The target was a Rap1a/Tai family immunity protein from Pseudomonas.

Target sequence: MKALMAALALASMMSSGAAWADGNDLMQTCQSLLQFDDNGKANSPMKIGQCIGYMNGAIGIASELNKYLPKEDQICLPNGTSTPIQLARVVVNFMKRSPQIMSYDDGAITLAAFQAAYPCK

Starting nanobody binder, numbered sequentially along the chain: EVQLVESGGGQVETGGSLRLSCQASGSTSNIALMAWFRQRPGKEREFVATILNFGGLTTYGSSVKGRFTISRDNAKSTVYLQMNSLKPEDTAVYYCYADTVFPDSWGQGTQVTVSS

Here is the predicted structure of the unmutated complex.
């Protein structure tokens, strides 16, 4: 009984793993951060935190990967620094200009935006 | 600034093929994606195909999926649109587009005419 229930629960968790965050999710969470930056209103603190965490995580991973990438794929922050707000603005503006990508995985959108905004010289 | 120059347009019979090219120059390191749009007679400009700079992900408009293929060269400065099984409804001016995460850039367009 318990072994069958555990197997069914594991199968259910594995089948639900197809839910990828996409550009629509990224837009929804990061617009809250940009609205806060623009007017000081924290209408959705959870989404603000999610966007900050996402941007800090994405740039932290990208910074560690640079040493393994060819120069043309590397991401180089001006003056070696960025804020989650600056990063979110780059990504959100990219999606607004090119809405055909909104169904892409959020990681692909984010890295494409970072590589274009912050190429190494 | 990025400049885009399309080529490869022309006249072709129904069922035929054409290959469009778009060469980007200038600040090409700032390109996040390149795309093709078209404007059919009397219609608004519509999305045809895109290729994302990171990972080379592609997306197609529903009316061209399975018939058109977007690709790019190794230097990522030229994109192509291979157009197969052409129909009279594909007659349009085809525009190259680049999203540079700054001002976007458009080409001047190239005419494609598909005859019956």
């Amino acid at each position: 009984m318990k072994a069958l229930m555990a197997a069914l629960a594991l199968a259910s968790m594995m089948s639900s793993g197809a839910a990828w965050a996409d550009g629509n999710d990224l837009m929804q969470t990061c617009q809250s951060l940009l609205q806060f930056d623009d007017n000081g209103k924290a209408n959705s603190p959870m989404k603000i935190g999610q966007c900050i965490g996402y941007m800090n995580g994405a740039i932290g991973i990208a910074s560690e990967l640079n040493k393994y990438l060819p120069k043309e794929d590397q991401i180089c922050l001006p003056n070696g620094t960025s804020t989650p707000i600056q990063l979110a603005r780059v990504v959100v503006n990219f999606m607004k200009r090119s809405p055909q990508i909104m169904s892409y995985d959020d990681g692909a959108i984010t890295l494409a935006a970072f590589q274009a905004a912050y190429p190494c010289k | 600034e990025v400049q885009l120059v399309e080529s490869g347009g022309g006249q072709v019979e129904t069922g035929g093929s054409l290959r469009l090219s778009c060469q980007a120059s200038g600040s090409t390191s700032n390109i996040a994606l390149m795309a093709w749009f078209r404007q059919r007679p009397g219609k608004e400009r519509e999305f045809v195909a895109t290729i994302l700079n990171f990972g080379g992900l592609t997306t197609y408009g529903s009316s061209v999926k399975g018939r058109f293929t977007i690709s790019r060269d190794n230097a990522k400065s030229t994109v192509y649109l291979q157009m197969n099984s052409l129909k009279p409804e594909d007659t349009a001016v085809y525009y190259c587009y680049a999203d540079t995460v700054f001002p976007d850039s458009w080409g001047q367009g190239t005419q494609v005419t598909v005859s019956s």

All structures and binding outcomes described here were computed, not measured.

## Candidate 1

The binder received Leu57Phe in CDR2, with Tyr97Lys and Phe102Arg in CDR3. Leu57 had rested against target Tyr104, Tyr97 had grazed target Arg97 and Ser98, and the Phe102 backbone had hydrogen-bonded to target Arg97. The combination was predicted to be very harmful and gave no reliable complex. Adding positive charges near the target's arginine may have contributed, but no swap was tested alone.

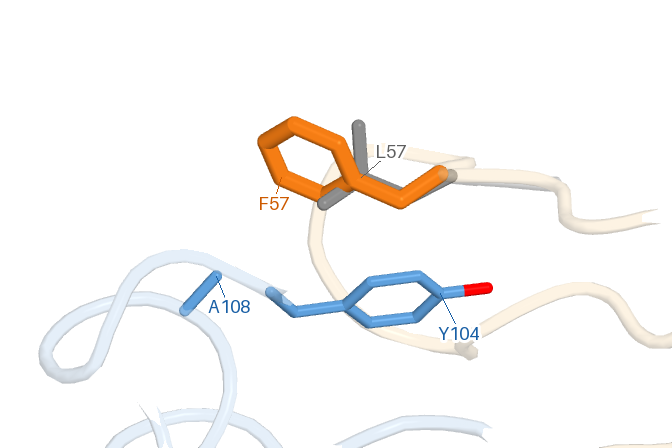
Leu57Phe is shown beside target Tyr104 and Ala108, with the old side chain in gray, the new one in orange and target residues in blue. Throughout, dashed lines are the polar contacts of just the one model drawn; a bond that most other predictions lack is treated as absent in the text.

## Candidate 2

Ala32Leu in CDR1 was paired with Thr59Phe in CDR2. Ala32 had touched target Phe94, while Thr59 had contacted and hydrogen-bonded to target Tyr104. Predicted binding was far weaker, with no dependable placement of the binder. Both swaps added bulk, and one removed a hydroxyl, so crowding or a lost hydrogen bond could have been responsible.

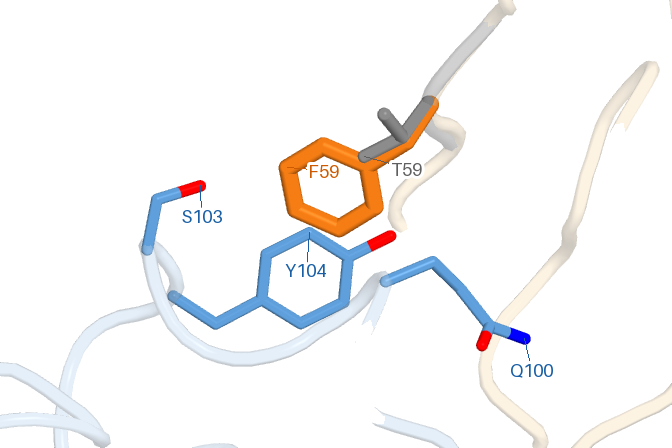
Thr59Phe is overlaid on the parent's pose near target Gln100, Ser103 and Tyr104.

## Candidate 3

This candidate combined Leu57Tyr with Pro103Asp in CDR3. Leu57 had lain against target Tyr104, and Pro103 had made no lasting contact. The modelled interface improved, and the candidate became the parent sequence.

Tyr57 kept the contact with target Tyr104, reached Asp105 and Ala108, and hydrogen-bonded to Asp105. Binder Asp103 only brushed target Arg97, and Phe102 replaced Val101 against target Ala117. The tyrosine's longer reach or the negative charge near the arginine might have explained the gain.

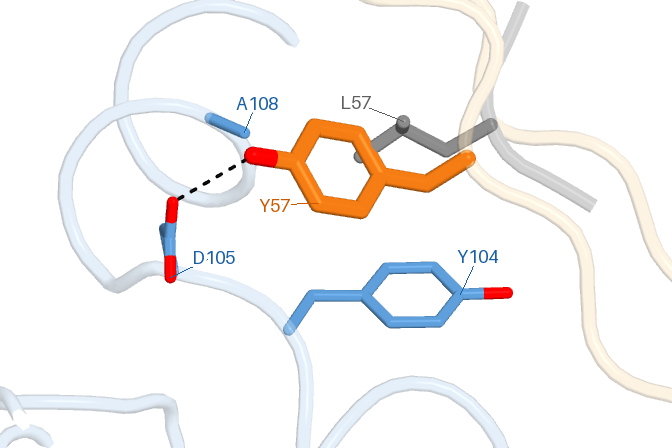
Leu57Tyr is shown with target Tyr104, Asp105 and Ala108.

## Candidate 4

The swaps were Leu33Ser in CDR1, Thr50Arg in CDR2 and Asp99Thr in CDR3. Leu33 and Asp99 had both contacted target Phe94, and Asp99 had also formed a salt bridge with target Arg97 and a hydrogen bond with Ser98. Thr50 had hydrogen-bonded to target Gln100. Together the swaps were computed to be strongly unfavorable, and no credible pose emerged. Nonpolar packing and polar pairing were disturbed at once, leaving the cause unresolved.

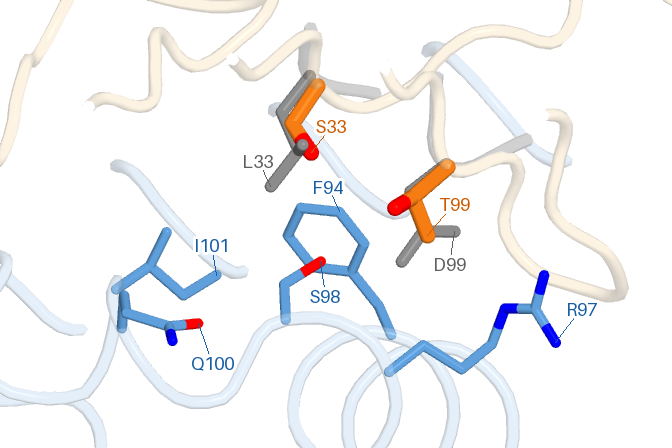
Asp99Thr and Leu33Ser are shown with target Phe94, Arg97, Ser98, Gln100 and Ile101.

## Candidate 5

Phe102Tyr added a hydroxyl to a binder ring that had leaned on target Ala117. The swap was predicted to be harmless but offered no clear gain, and it was not kept. Tyr102 retained the contact and hydrogen-bonded to the Ala117 backbone. That bond may merely have replaced one with water.

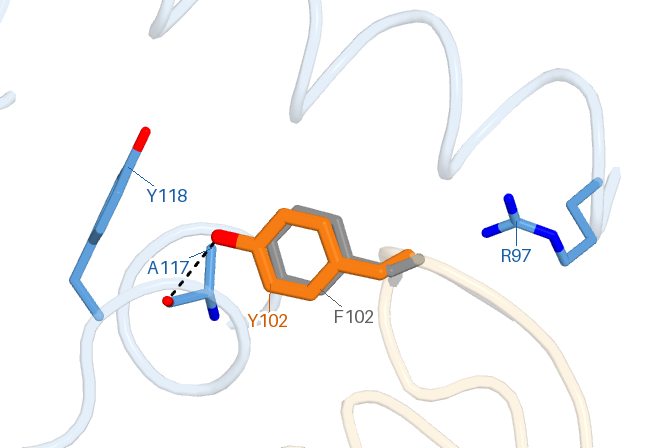
Phe102Tyr is shown near target Arg97, Ala117 and Tyr118.

## Candidate 6

Asp99Asn removed a charge with little change in shape. The aspartate had contacted target Phe94, salt-bridged to Arg97 and hydrogen-bonded to Ser98. Predicted binding was stronger, and the swap entered the parent sequence.

Asn99 gave up the salt bridge but kept the Phe94 contact and the Ser98 bond, and added a hydrogen bond to the Phe94 backbone. Binder Tyr97 also bonded to the backbone of target Arg97, and Val101 reached target Ala113. An amide can donate a hydrogen bond to a backbone carbonyl, which a carboxylate cannot, and it costs less to bury. Both properties probably suited this spot on the target helix.

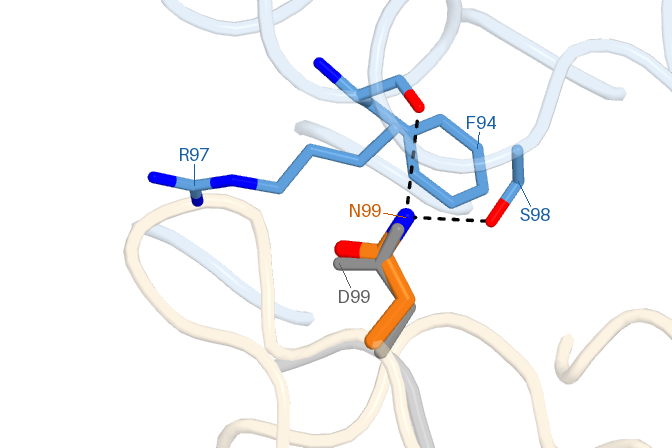
Asp99Asn is shown with target Phe94, Arg97 and Ser98.

## Candidate 7

Phe102Tyr was tried again, now alongside Asn99. Phe102 had touched target Ala117 and made a backbone hydrogen bond to target Arg97. The modelled interface was about as good as before, and the parent sequence was retained. Tyr102 preserved both interactions and again bonded to the Ala117 backbone, suggesting that the hydroxyl fitted but added little.

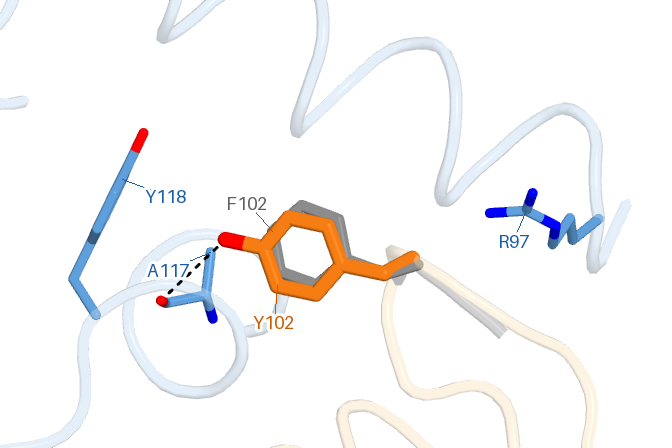
Phe102Tyr is shown with target Arg97, Ala117 and Tyr118.

## Candidate 8

Phe54Leu and Tyr57Leu in CDR2 were combined with Asp103Glu. Phe54 had covered target Ala108, Leu111 and Ala112. Tyr57 had contacted target Tyr104 and Ala108 and bonded to Asp105, while Asp103 had skimmed target Arg97. The set was computed to be favorable, and all three swaps were carried forward.

Leu54 met target Asp73, Leu111 and Ala112, the restored Leu57 touched only Tyr104, and Glu103 stayed at the fringe of Arg97. A backbone hydrogen bond between binder Thr59 and target Tyr104 disappeared. Leucine may have fitted the helix face better than phenylalanine, but the contacts did not clearly explain the gain. Tyr57's bond to Asp105 was evidently dispensable in this combination.

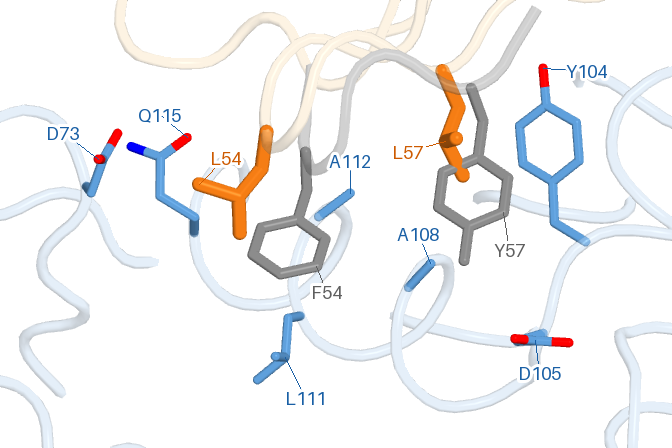
Phe54Leu and Tyr57Leu are shown with target Asp73, Tyr104, Asp105, Ala108, Leu111, Ala112 and Gln115.

## Candidate 9

Ala35Gly in CDR1 and Leu57Val each shortened a side chain. Ala35 had lightly touched target Gln100, and Leu57 had sat against target Tyr104. The modelled interface deteriorated sharply.

Val57 still reached Tyr104, and binder Thr50 gained a hydrogen bond to it, but Gly35 made no stable contact. Leu33 lost target Ile101, and Asn99 lost its bond to the target Phe94 backbone. These distant losses suggested a shifted binder, perhaps through glycine's flexibility or valine's shorter reach.

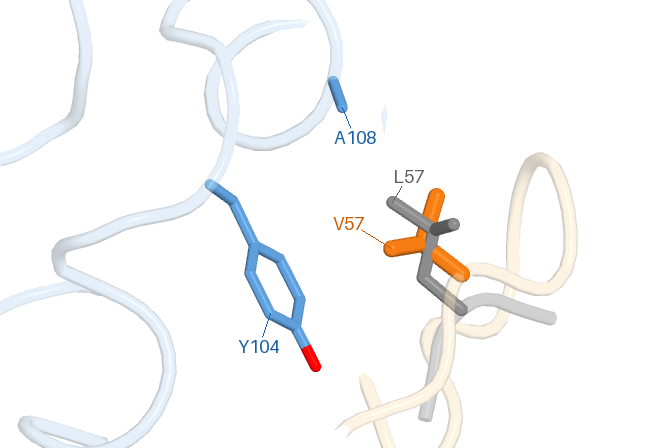
Leu57Val is shown beside target Tyr104 and Ala108.

## Candidate 10

Leu33Gly accompanied Phe102Tyr. Leu33 had nestled against target Phe94 and Ile101. Phe102 had contacted target Val90 and Ala117, with its backbone bonded to Arg97. Predicted binding was much weaker, and the complex could not be modelled with confidence. Because Phe102Tyr had been neutral in earlier parents, removal of the leucine from its hydrophobic partners was the likelier cause.

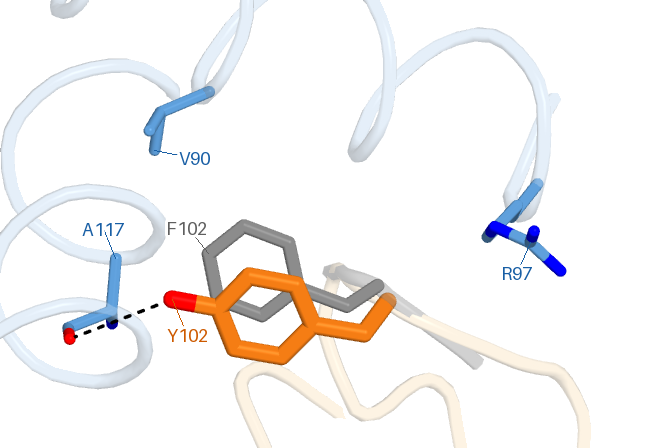
Phe102Tyr is shown with target Val90, Arg97 and Ala117.

## Candidate 11

Tyr97Glu replaced a binder tyrosine that had hydrogen-bonded to the backbone of target Arg97. This swap was predicted to be harmful.

Glu97 only grazed target Arg97 and Gln100, and formed no salt bridge. Binder Leu33 lost target Ile101, while Asn99 lost its contact with target Arg97 and its bond to the Phe94 backbone. The tyrosine probably both donated a hydrogen bond and braced its neighbours, roles that glutamate could not fill.

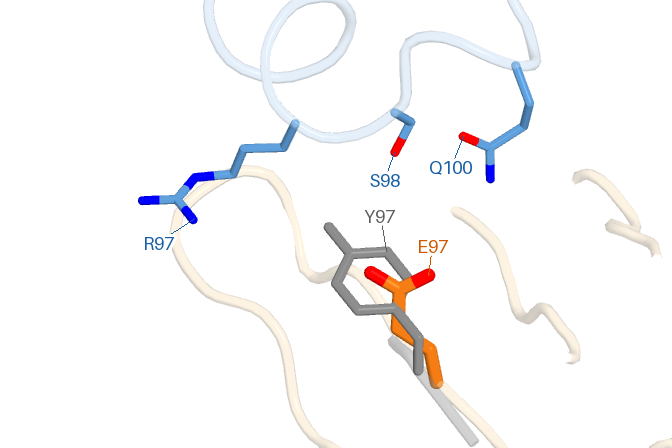
Tyr97Glu is shown with target Arg97, Ser98 and Gln100.

## Candidate 12

Ser29Thr in CDR1 was joined by Leu54Ile and Asn99Met. Ser29 had touched target Pro119, and Leu54 had contacted target Asp73, Leu111 and Ala112. Asn99 had bonded to target Ser98 and the Phe94 backbone. The result was computed to be highly unfavorable, with no trustworthy pose. Methionine could not reproduce the amide's hydrogen bonds, a plausible cause, although the other swaps could not be excluded.

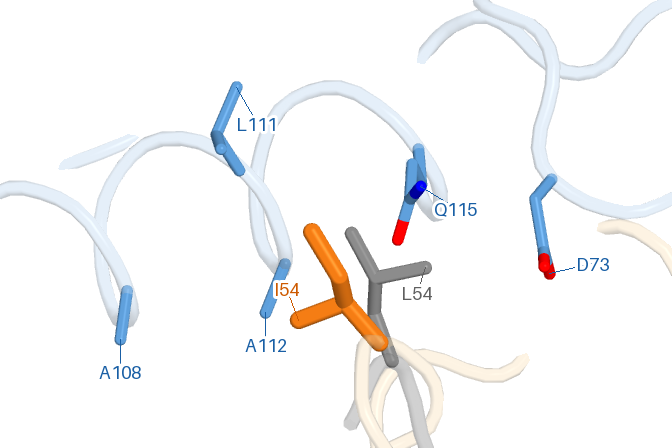
Leu54Ile is shown with target Asp73, Ala108, Leu111, Ala112 and Gln115.

## Candidate 13

Leu33Ala was paired with the reversion Asn99Asp. Leu33 had contacted target Phe94 and Ile101, and Asn99 had bonded to target Ser98 and the Phe94 backbone. Predicted binding became far weaker, and the binder's position was uncertain. Asp99 had been less favorable than asparagine but had still supported a complex in earlier parents, so the smaller residue at position 33 probably contributed much of the loss.

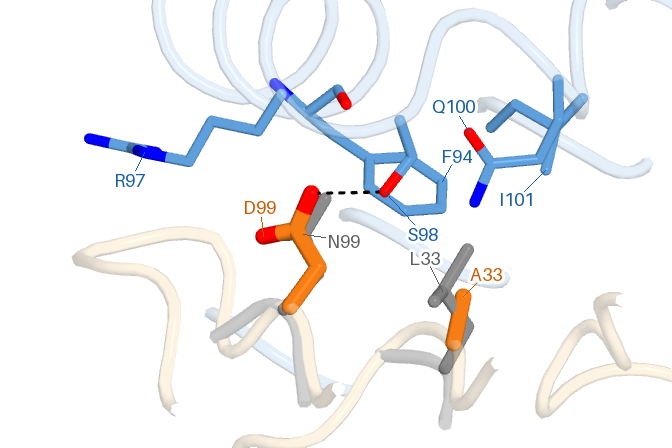
Asn99Asp and Leu33Ala are shown with target Phe94, Arg97, Ser98, Gln100 and Ile101.

## Candidate 14

Ser29Met lengthened a binder side chain that had touched Pro119 in a target loop. Predicted binding was essentially unchanged, and the swap was not adopted. Met29 contacted the same proline and found no new partner, consistent with a tolerant position at the rim of the interface.

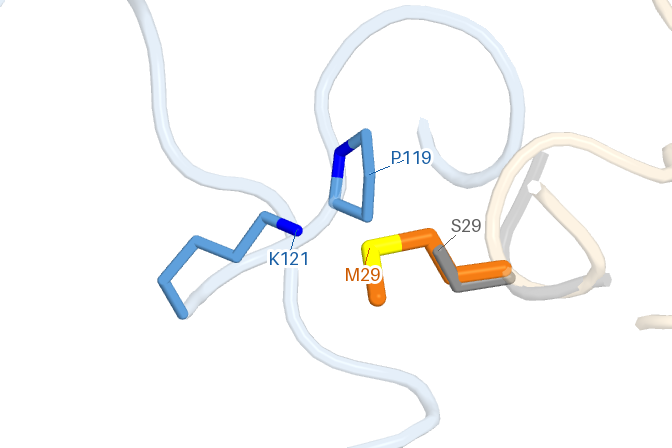
Ser29Met is shown near target Pro119 and Lys121.

## Candidate 15

Leu54Ile, Leu57Gly and Phe102Ser were introduced together. Leu54 had met target Asp73, Leu111 and Ala112, and Leu57 had met target Tyr104. Phe102 had lain against target Val90 and Ala117. The modelled interface deteriorated greatly.

Ile54 contacted target Leu111 and Gln115, Gly57 scarcely reached Tyr104, and Ser102 kept only the backbone bond to Arg97. Binder Leu52 also lost target Ala112. Thinner hydrophobic packing in both CDR2 and CDR3 was the likely reason, though no single swap could be blamed.

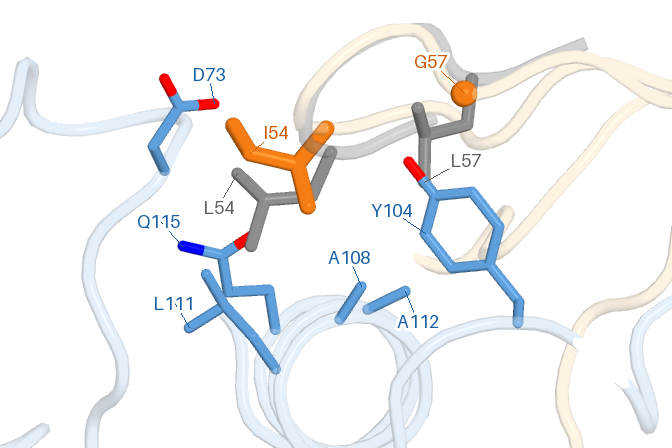
Leu54Ile and Leu57Gly are shown with target Asp73, Tyr104, Ala108, Leu111, Ala112 and Gln115.

## Candidate 16

Asn99Lys and Val101Trp enlarged two CDR3 residues. Asn99 had bonded to target Ser98 and the Phe94 backbone. Val101 had fitted among target Val90, Phe94 and Ala113, with a backbone bond to Arg97. The pair was predicted to be severely harmful and yielded no convincing complex. Lysine may have been repelled by target Arg97, and tryptophan may have been too large for the valine's niche.

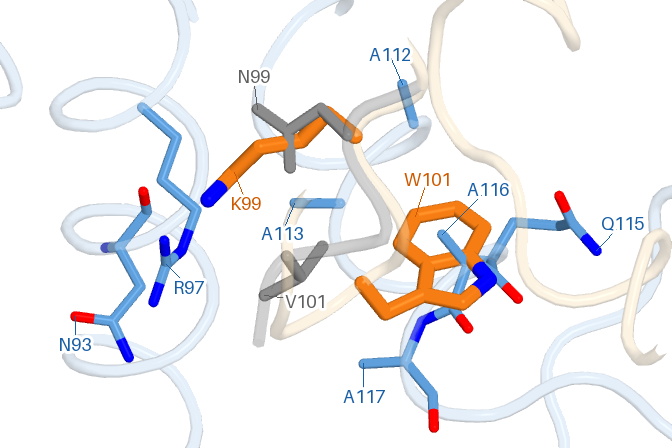
Val101Trp and Asn99Lys are overlaid on the parent's pose near target Asn93, Arg97, Ala113, Ala116 and Ala117.

## Final design and target preferences

Candidate 8 was the best design overall. It differed from the start by Phe54Leu, Asp99Asn and Pro103Glu, and had a confidently modelled interface and much stronger predicted binding.

Final sequence: EVQLVESGGGQVETGGSLRLSCQASGSTSNIALMAWFRQRPGKEREFVATILNLGGLTTYGSSVKGRFTISRDNAKSTVYLQMNSLKPEDTAVYYCYANTVFEDSWGQGTQVTVSS

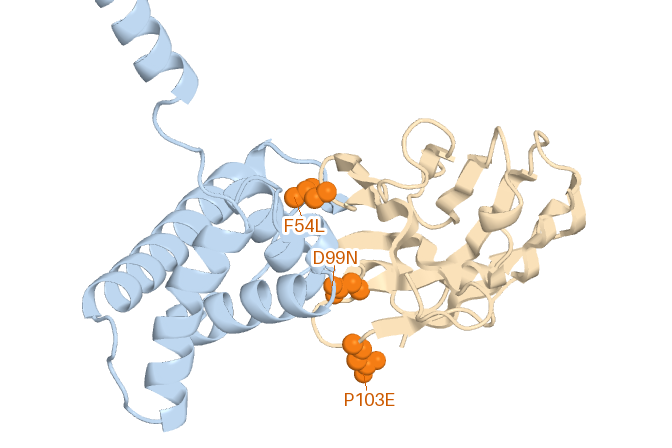
The whole final complex is shown with the target in pale blue, the binder in pale orange and side chains that differ from the start as orange spheres.

The predictions favored hydrophobic cover around target Phe94, supplied by binder Ala32, Leu33, Leu52 and Val101. Beside it, they favored a small neutral amide at binder position 99 and tyrosine at 97, both hydrogen-bonded to the target backbone. These two preferences rested on single swaps and were the best supported.

Leucines at binder positions 52, 54 and 57 suited the target surface formed by Tyr104, Ala108, Leu111 and Ala112, although tyrosine was also accommodated at 57. Either phenylalanine or tyrosine served at 102, against target Ala117, and position 29 accepted serine or methionine. Binder Thr50 and Thr59 hydrogen-bonded to target Gln100 and Tyr104, respectively. Salt bridges joined binder Lys76 to target Asp73 and binder Asp104 to target Arg97, but were never tested by a swap.

The predictions argued against glutamate at binder position 97. With less certainty, because the swaps came in groups, they also argued against shrinking Leu33, trimming Leu57 or Phe102, adding bulk at 32, 50, 59 or 101, and placing positive charges near target Arg97.